The target was phospholipid N-methyltransferase from Actinomycetes.

Target sequence: MTSQQDPRGSSAASRIGRDAQNVASKLDEYRTFLQTAVRNPKMVGAATPTSAAVAATVAQVVPTTGAPVVVELGPGTGSLSDGIRRRLPKGARHIGIELGKGMVEHLQAHKPWMEIVHGDAGDLLALLDKHGIERVDAVISSIPWSLLPGGAQDHILRQAAEALAPQGAFTALTYLSADQTPRGRRFRTRLTQTFDEVLTHTTWRNLPPILHYICRRPLR

Starting minibinder sequence: MKNKKRVVEYNGQKFFVIDFPDGVKSITTLPDVQVAEFMKKNGISEVEKVELPDDDALSFSIVKL

The two are predicted to dock like this:
């Protein structure tokens, strides 16, 4: 009985192995980029919404009845978090997923109603599962979407769509100018491939102006 | 395909709506004092009323601010 290797250059098992390694490598690049953005926001051009008008618009996706679960991706200093709080009904949960340890400590000290998770938005489903949460009623994000590699955008968006309850909304903020770049247009396309409904709204009372994406009904 | 421009009224508030060919919808509040001039400038002849309780009405509720 003789054992011989298949002389063919590649097989289905070999292609699957290469594809899995390729995905893992891109996720590592994404995580490095996010950690850099947390430590040096200006260096990576991250949008930081600061106006009351932006916060008011973002807060509109927060359900005001029942006991909703709201996830905020990358709350940073919590500039949007206060607006979200004002909409939360009694019994609601407001979960912040924050990569920067200093920001986690800041949020825990200054936003005591929030449940702050030190973690990566790219681990959203695993973090929610660890905290006993199957579905969320809103996902609010101000991470620098248009600056992220496409693989990272897809990775986070798929998880947000999976986590979101059928009636829930996902929001993303971007500078209006950043939306006009090739990477911004790619993000817009990914949103239309992820959600049945994609709305835009511009808050001009911010410097620079902010484009809001408000998305509902994840495509499954 | 071209952008489709509409003026919509929901719950007493008027909105300018652009439907893009890629399926994205832009919704902007339209102040009452600007409606007539804005519709004339954009070739819009009527205001479309939206009534609850369908899913499109919820979208206008979210964007109303």
């Amino acid at each position: 009985m003789t054992s011989q290797q298949d002389p063919r250059g590649s097989s289905a098992a070999s292609r699957i192995g290469r594809d899995a390694q390729n995905v893992a490598s891109k996720l590592d690049e994404y995580r490095t980029f996010l950690q850099t953005a947390v430590r040096n926001p200006k260096m990576v051009g991250a949008a930081t919404p600061t106006s009351a008008a932006v916060a008011a618009t973002v807060a509109q996706v927060v359900p005001t009845t029942g006991a909703p679960v709201v996830v905020e991706l990358g709350p940073g200093t919590g500039s949007l978090s206060d607006g979200i709080r004002r909409r939360l009904p009694k019994g609601a949960r407001h979960i912040g997923i924050e990569l920067g340890k200093g920001m986690v400590e800041h949020l825990q000290a200054h936003k005591p109603w929030m449940e702050i998770v030190h973690g990566d938005a790219g681990d959203l489903l695993a973090l929610l599962d660890k905290h006993g949460i199957e579905r969320v009623d809103a996902v609010i994000s101000s991470i620098p979407w248009s600056l992220l590699p496409g693989g990272a955008q897809d990775h986070i968006l798929r998880q947000a769509a999976e986590a979101l309850a059928p009636q829930g909304a996902f929001t993303a903020l971007t500078y209006l100018s950043a939306d006009q770049t090739p990477r911004g247009r790619r993000f817009r396309t990914r949103l239309t491939q992820t959600f049945d409904e994609v709305l835009t709204h511009t808050t001009w009372r911010n410097l620079p102006p902010i484009l809001h994406y408000i998305c509902r009904r994840p495509l499954r | 395909m071209k952008n489709k421009k509409r003026v919509v009224e929901y719950n007493g508030q008027k909105f300018f709506v652009i439907d893009f060919p890629d399926g994205v919808k832009s919704i902007t509040t339209l102040p009452d004092v600007q409606v007539a001039e804005f519709m004339k400038k954009n070739g819009i002849s009527e205001v479309e009323k939206v009534e609850l309780p369908d899913d499109d009405a919820l979208s206008f509720s979210i964007v109303k601010l």

All structures and binding effects described here came from computation rather than measurement.

## Step 1: F20L and V24I

In the starting binder, Phe20 grazed target Arg188, while Val24 rested against target Arg188 and Val198. After F20L and V24I, the binder showed a large loss in predicted affinity. No reliable binding mode was found, so contacts could not explain why such conservative mutations fared so poorly. The starting design remained the running best.

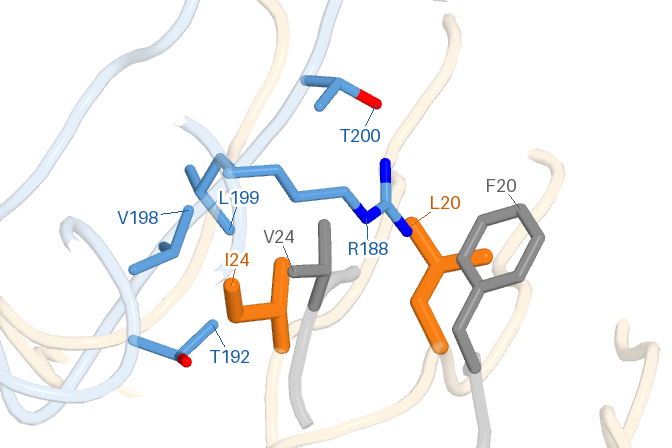
V24I and F20L are overlaid on the earlier pose near target Arg188 and Val198, with old side chains in gray, new ones in orange and target residues in blue. Each close-up shows one of several predicted models, with close polar atoms joined by dashes; a bond that most other predictions lack is treated as absent in the text.

## Step 2: K25L and I27Y

Lys25 and Ile27, in the binder's third strand, lay against target Leu199 and together made backbone hydrogen bonds to target Val198, Thr200 and His201. The modelled interaction between the target and the K25L/I27Y variant suffered severely. The variant could not be placed with confidence and was dropped. A bulky tyrosine may have disturbed the strand pairing, although neither mutation was tested alone.

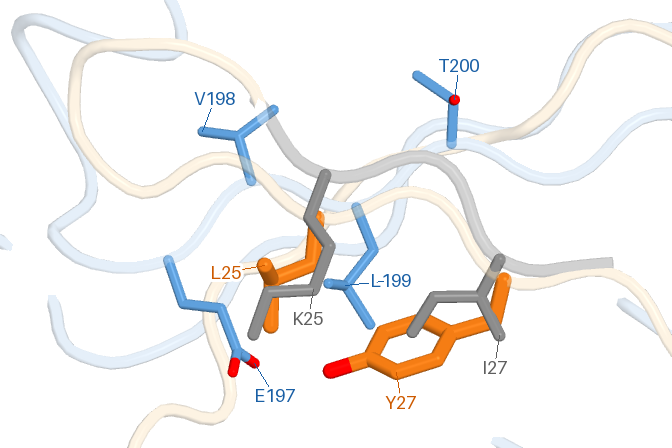
I27Y and K25L are overlaid on the earlier pose beside target Val198, Leu199 and Thr200.

## Step 3: D56R and I62N

In the binder's second helix, Asp56 sat near the like charge of target Glu197, and Ile62 contacted target Ile214. D56R and I62N left the predicted hold on the target about as it was. The binder shifted, with Arg56 forming a salt bridge to target Asp137 and touching target Pro63 and Gln167. Asn62 had no stable partner, and binder Asp55, Leu58 and Ser59 lost contacts with target Arg216 or Glu197. Gains and losses plausibly cancelled, and neither mutation was kept.

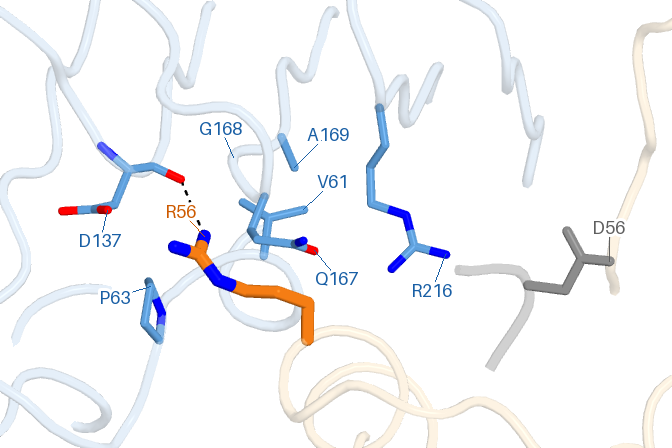
D56R is shown near target Pro63, Asp137 and Gln167, with the old binder overlaid on the new pose.

## Step 4: T29P and L58F

Binder Thr29 had no consistent target contact, whereas Leu58 leaned on target Arg216. The T29P/L58F variant was expected to bind more tightly than the running best. Phe58 retained the Arg216 contact and Pro29 brushed target His201, although binder Ser59 lost its hydrogen bond to Arg216 and binder Leu65 parted from target Gln60. The aromatic ring may have offered the arginine a broader surface, or proline may have stiffened the backbone. Both mutations were carried forward.

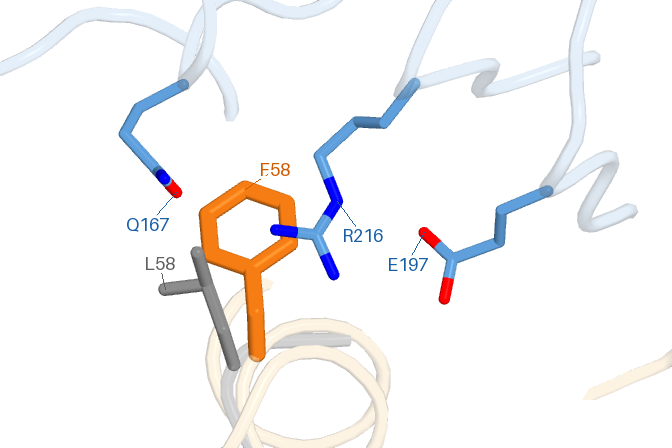
L58F is shown with target Gln167, Glu197 and Arg216.

## Step 5: G23M and K64T

Binder Gly23 lightly touched target Val198, and Lys64, in a binder loop, had no lasting target contact. With G23M and K64T, computed binding came out far weaker than for the running best. No dependable complex emerged, and the pair was discarded. The entry to the third strand may have needed a backbone shape that glycine adopts most easily.

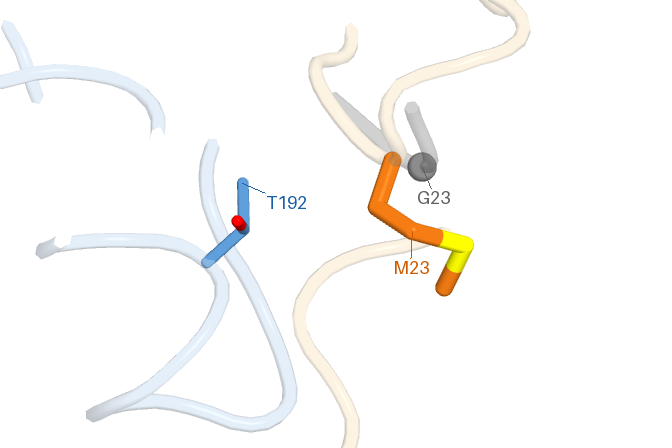
G23M is overlaid on the earlier pose near target Thr192.

## Step 6: D22W and F58W

Binder Asp22 formed a salt bridge from its loop to target Arg188, and Phe58 lay against target Arg216. After D22W and F58W, the binder showed a steep loss in predicted affinity relative to the running best. Its position became uncertain, and it was set aside. Loss of the charge pair or crowding by either tryptophan could have been responsible.

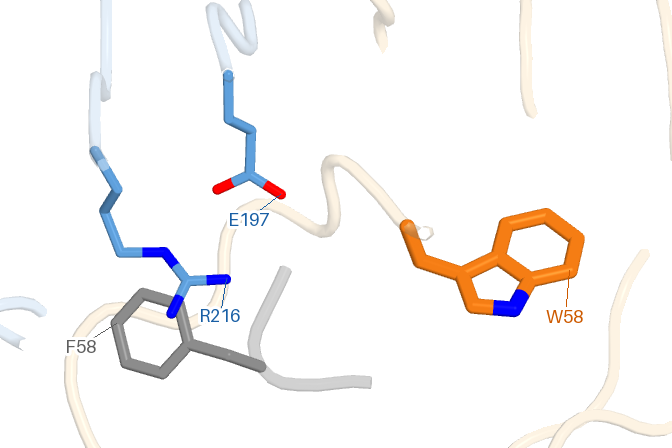
F58W is overlaid on the earlier pose beside target Glu197 and Arg216.

## Step 7: V24E and I27S

Binder Val24 contacted target Arg188 and Val198, while Ile27 covered target Leu199 and paired with the backbone of target Thr200. The predicted interaction with the V24E/I27S variant suffered greatly. No well-defined pose was obtained, and the running best stood. Two polar replacements probably removed nonpolar surface that sheltered the paired strands.

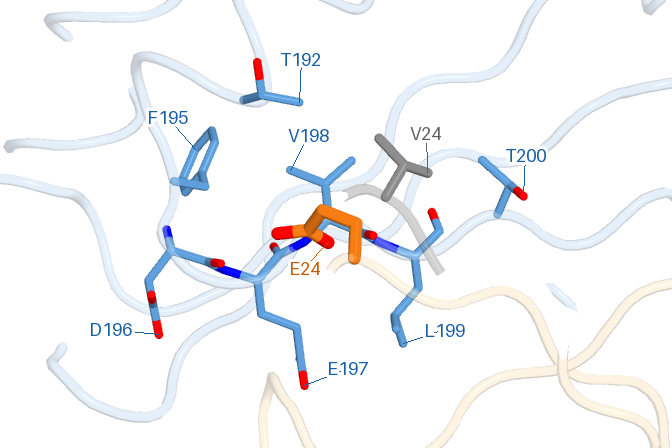
V24E is overlaid on the earlier pose near target Thr192, Glu197 and Val198.

## Step 8: S26T and I62K

In the running best, Ser26 only skimmed target Thr200, and Ile62 nestled against target Gln60 and Ile214. S26T and I62K left the modelled hold on the target much looser. The variant lacked a trustworthy placement and was not retained. A charge beside Ile214 may have been costly, though the neutral asparagine of step 3 had been tolerated in a shifted pose. An effect of threonine could not be excluded.

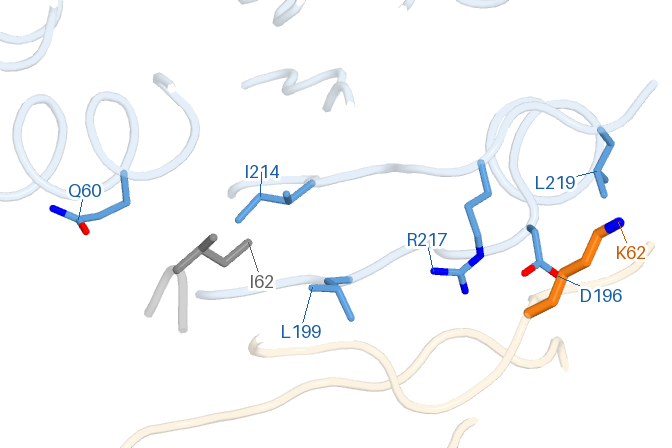
I62K is overlaid on the earlier pose near target Gln60, Leu199 and Ile214.

## Step 9: D22L and V63A

Binder Asp22 paired with the charge of target Arg188, and Val63 sat against target His201. The D22L/V63A variant was expected to bind far more weakly than the running best. Its contacts could not be assigned reliably, and it was dropped. Leucine could not form the salt bridge and alanine offered less packing surface, so either mutation may have contributed.

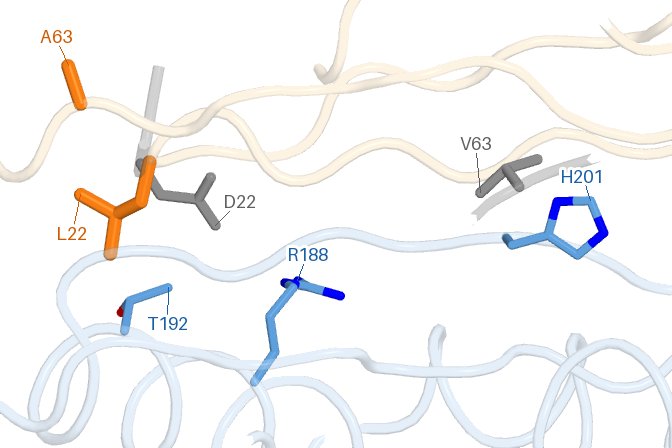
D22L and V63A are shown with target Arg188, Thr192 and His201.

## Step 10: V24G and K25R

Binder Val24 rested on target Arg188 and Val198, and Lys25 made backbone hydrogen bonds to target Val198 and Thr200. With V24G and K25R, predicted binding came out much weaker than for the running best. No convincing arrangement was found, and neither mutation was kept. Glycine may have both removed packing and loosened the strand, although arginine's effect was not separated.

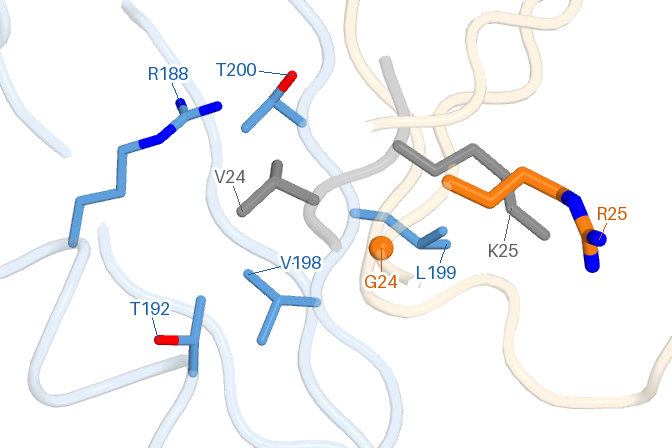
V24G and K25R are overlaid on the earlier pose beside target Arg188, Val198 and Thr200.

## Step 11: V24E and I27L

Binder Val24 adjoined target Arg188 and Val198, and Ile27 adjoined target Leu199. After V24E and I27L, the binder showed a large loss in computed affinity relative to the running best. It had no credible pose and was discarded. Keeping position 27 hydrophobic did not avert the result of step 7, which cast suspicion on Glu24 without isolating it.

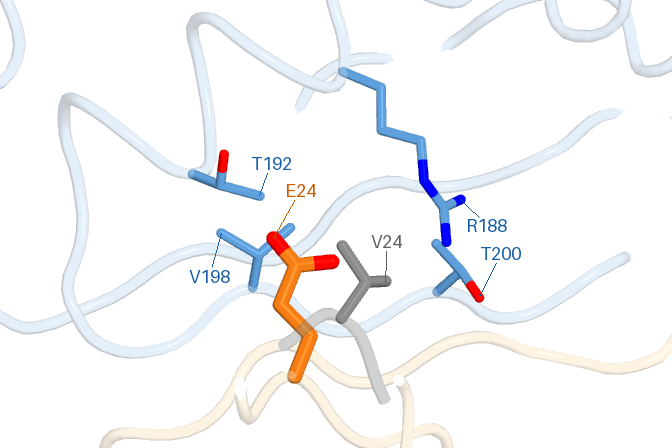
V24E is overlaid on the earlier pose near target Arg188, Val198 and Thr200.

## Step 12: D22W and I62W

Binder Asp22 supplied the salt bridge to target Arg188, while Ile62 touched target Gln60 and Ile214. The modelled interaction with the D22W/I62W variant suffered heavily. The binding geometry was unresolved, and the running best was unchanged. As in steps 6 and 9, the missing acid was a plausible cause, though Trp62 might also have been too large.

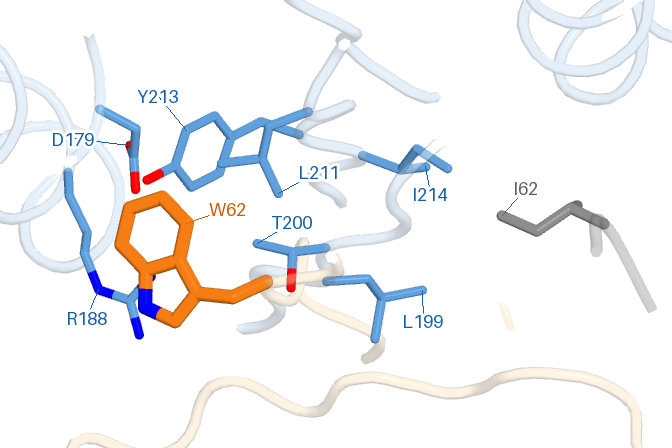
I62W is overlaid on the earlier pose with target Leu199, Tyr213 and Ile214.

## Step 13: V24M and I62W

Binder Val24 met target Arg188 and Val198, and Ile62 met target Gln60 and Ile214. V24M and I62W left the predicted hold far looser than that of the running best. The variant could not be positioned reliably and was set aside. Both mutations replaced compact, branched side chains with larger ones that may have fitted poorly.

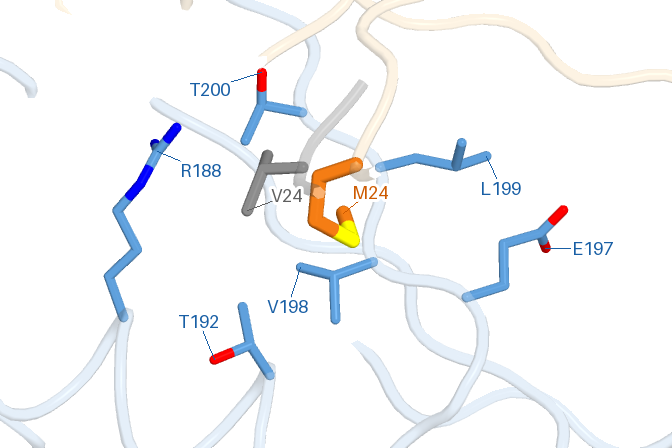
V24M is overlaid on the earlier pose near target Arg188, Thr192 and Val198.

## Step 14: S26D and V63F

Binder Ser26 made only marginal contact with target Thr200, and Val63 lay on target His201. The S26D/V63F variant was expected to bind more tightly than the running best. Asp26 pressed against Thr200 and hydrogen-bonded to it, while Phe63 reached target Ile214 as well as His201. A better hydrogen-bond acceptor, wider nonpolar coverage or both could have accounted for the gain. Both mutations were carried forward.

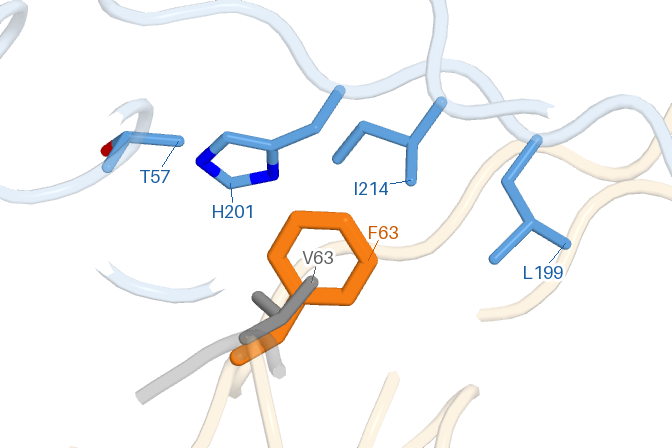
V63F is shown with target Thr57, Leu199, His201 and Ile214.

## Step 15: D54P and D55Y

Binder Asp54 had no persistent target contact, and Asp55 made a backbone hydrogen bond to target Arg216. With D54P and D55Y, computed binding came out stronger than for the running best. Tyr55 preserved that bond and packed against target Gln167, Arg216 and Arg217, while Pro54 found no regular partner. The ring probably added useful surface, and proline may have steadied the start of the helix. The pair joined the running best.

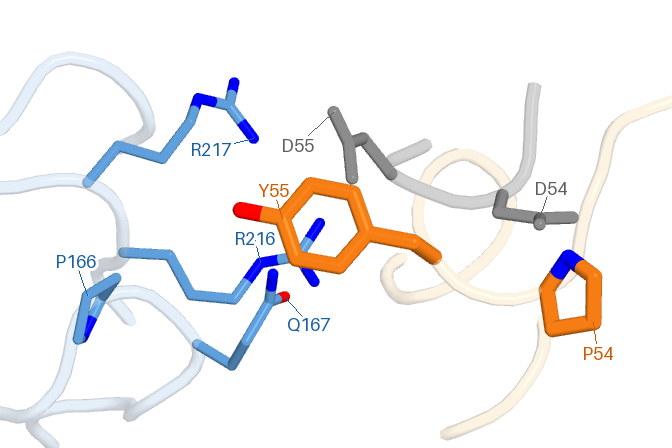
D55Y and D54P are shown with target Pro166, Gln167, Arg216 and Arg217.

## Step 16: F20I and D26E

Binder Phe20 grazed target Arg188, and Asp26 lay against target Thr200 and hydrogen-bonded to it. After F20I and D26E, the binder showed a large loss in predicted affinity relative to the running best. No reliable complex resulted, and the pair was dropped. Glutamate may have been too long for the hydrogen bond, or Phe20, also replaced in step 1, may have supported the binder's own fold.

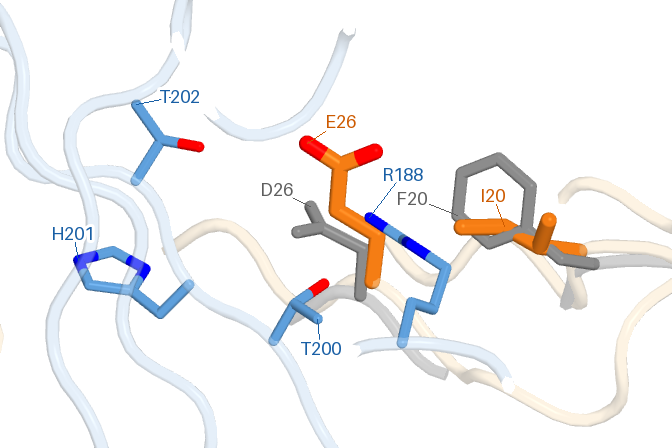
D26E and F20I are shown with target Arg188, Thr200 and His201.

## Final design and target preferences

The best design overall came from step 15 and carried S26D, T29P, D54P, D55Y, L58F and V63F. It was predicted to bind far better than the start, with a confidently modelled interface.

Final sequence: MKNKKRVVEYNGQKFFVIDFPDGVKDITPLPDVQVAEFMKKNGISEVEKVELPPYDAFSFSIFKL

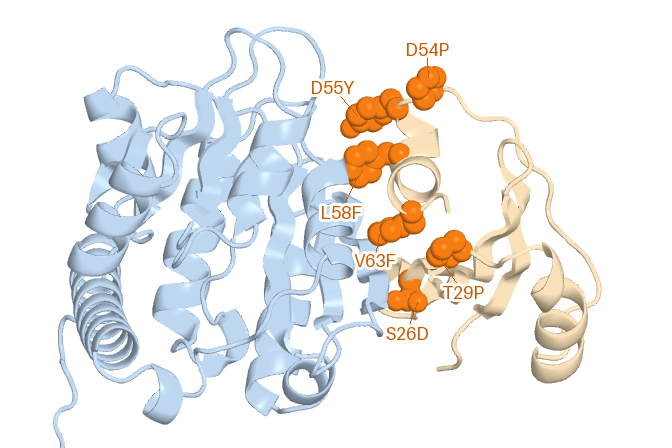
The final complex is shown with the target in pale blue, the binder in pale orange and side chains that differ from the start as orange spheres.

The predictions favored a binder strand paired with target Val198 and Thr200 through the backbone of binder positions 25 and 27. Around it, they favored an acid at 22 for target Arg188, a compact valine at 24, a short hydrogen-bond acceptor at 26 for target Thr200, and isoleucine at 27. On the binder helix, they favored aromatic rings at 55 against target Gln167, Arg216 and Arg217, at 58 against target Leu199, Ile214 and Arg216, and at 63 against target Thr57, His201 and Ile214. Binder Ser59 and Ile62 completed that surface.

Because mutations came in pairs, the cautions remained tentative. The predictions disfavored variants that replaced binder Phe20, Asp22, Gly23, Val24, Lys25 or Ile27, placed tryptophan at 58 or 62 or lysine at 62, or shrank position 63 to alanine.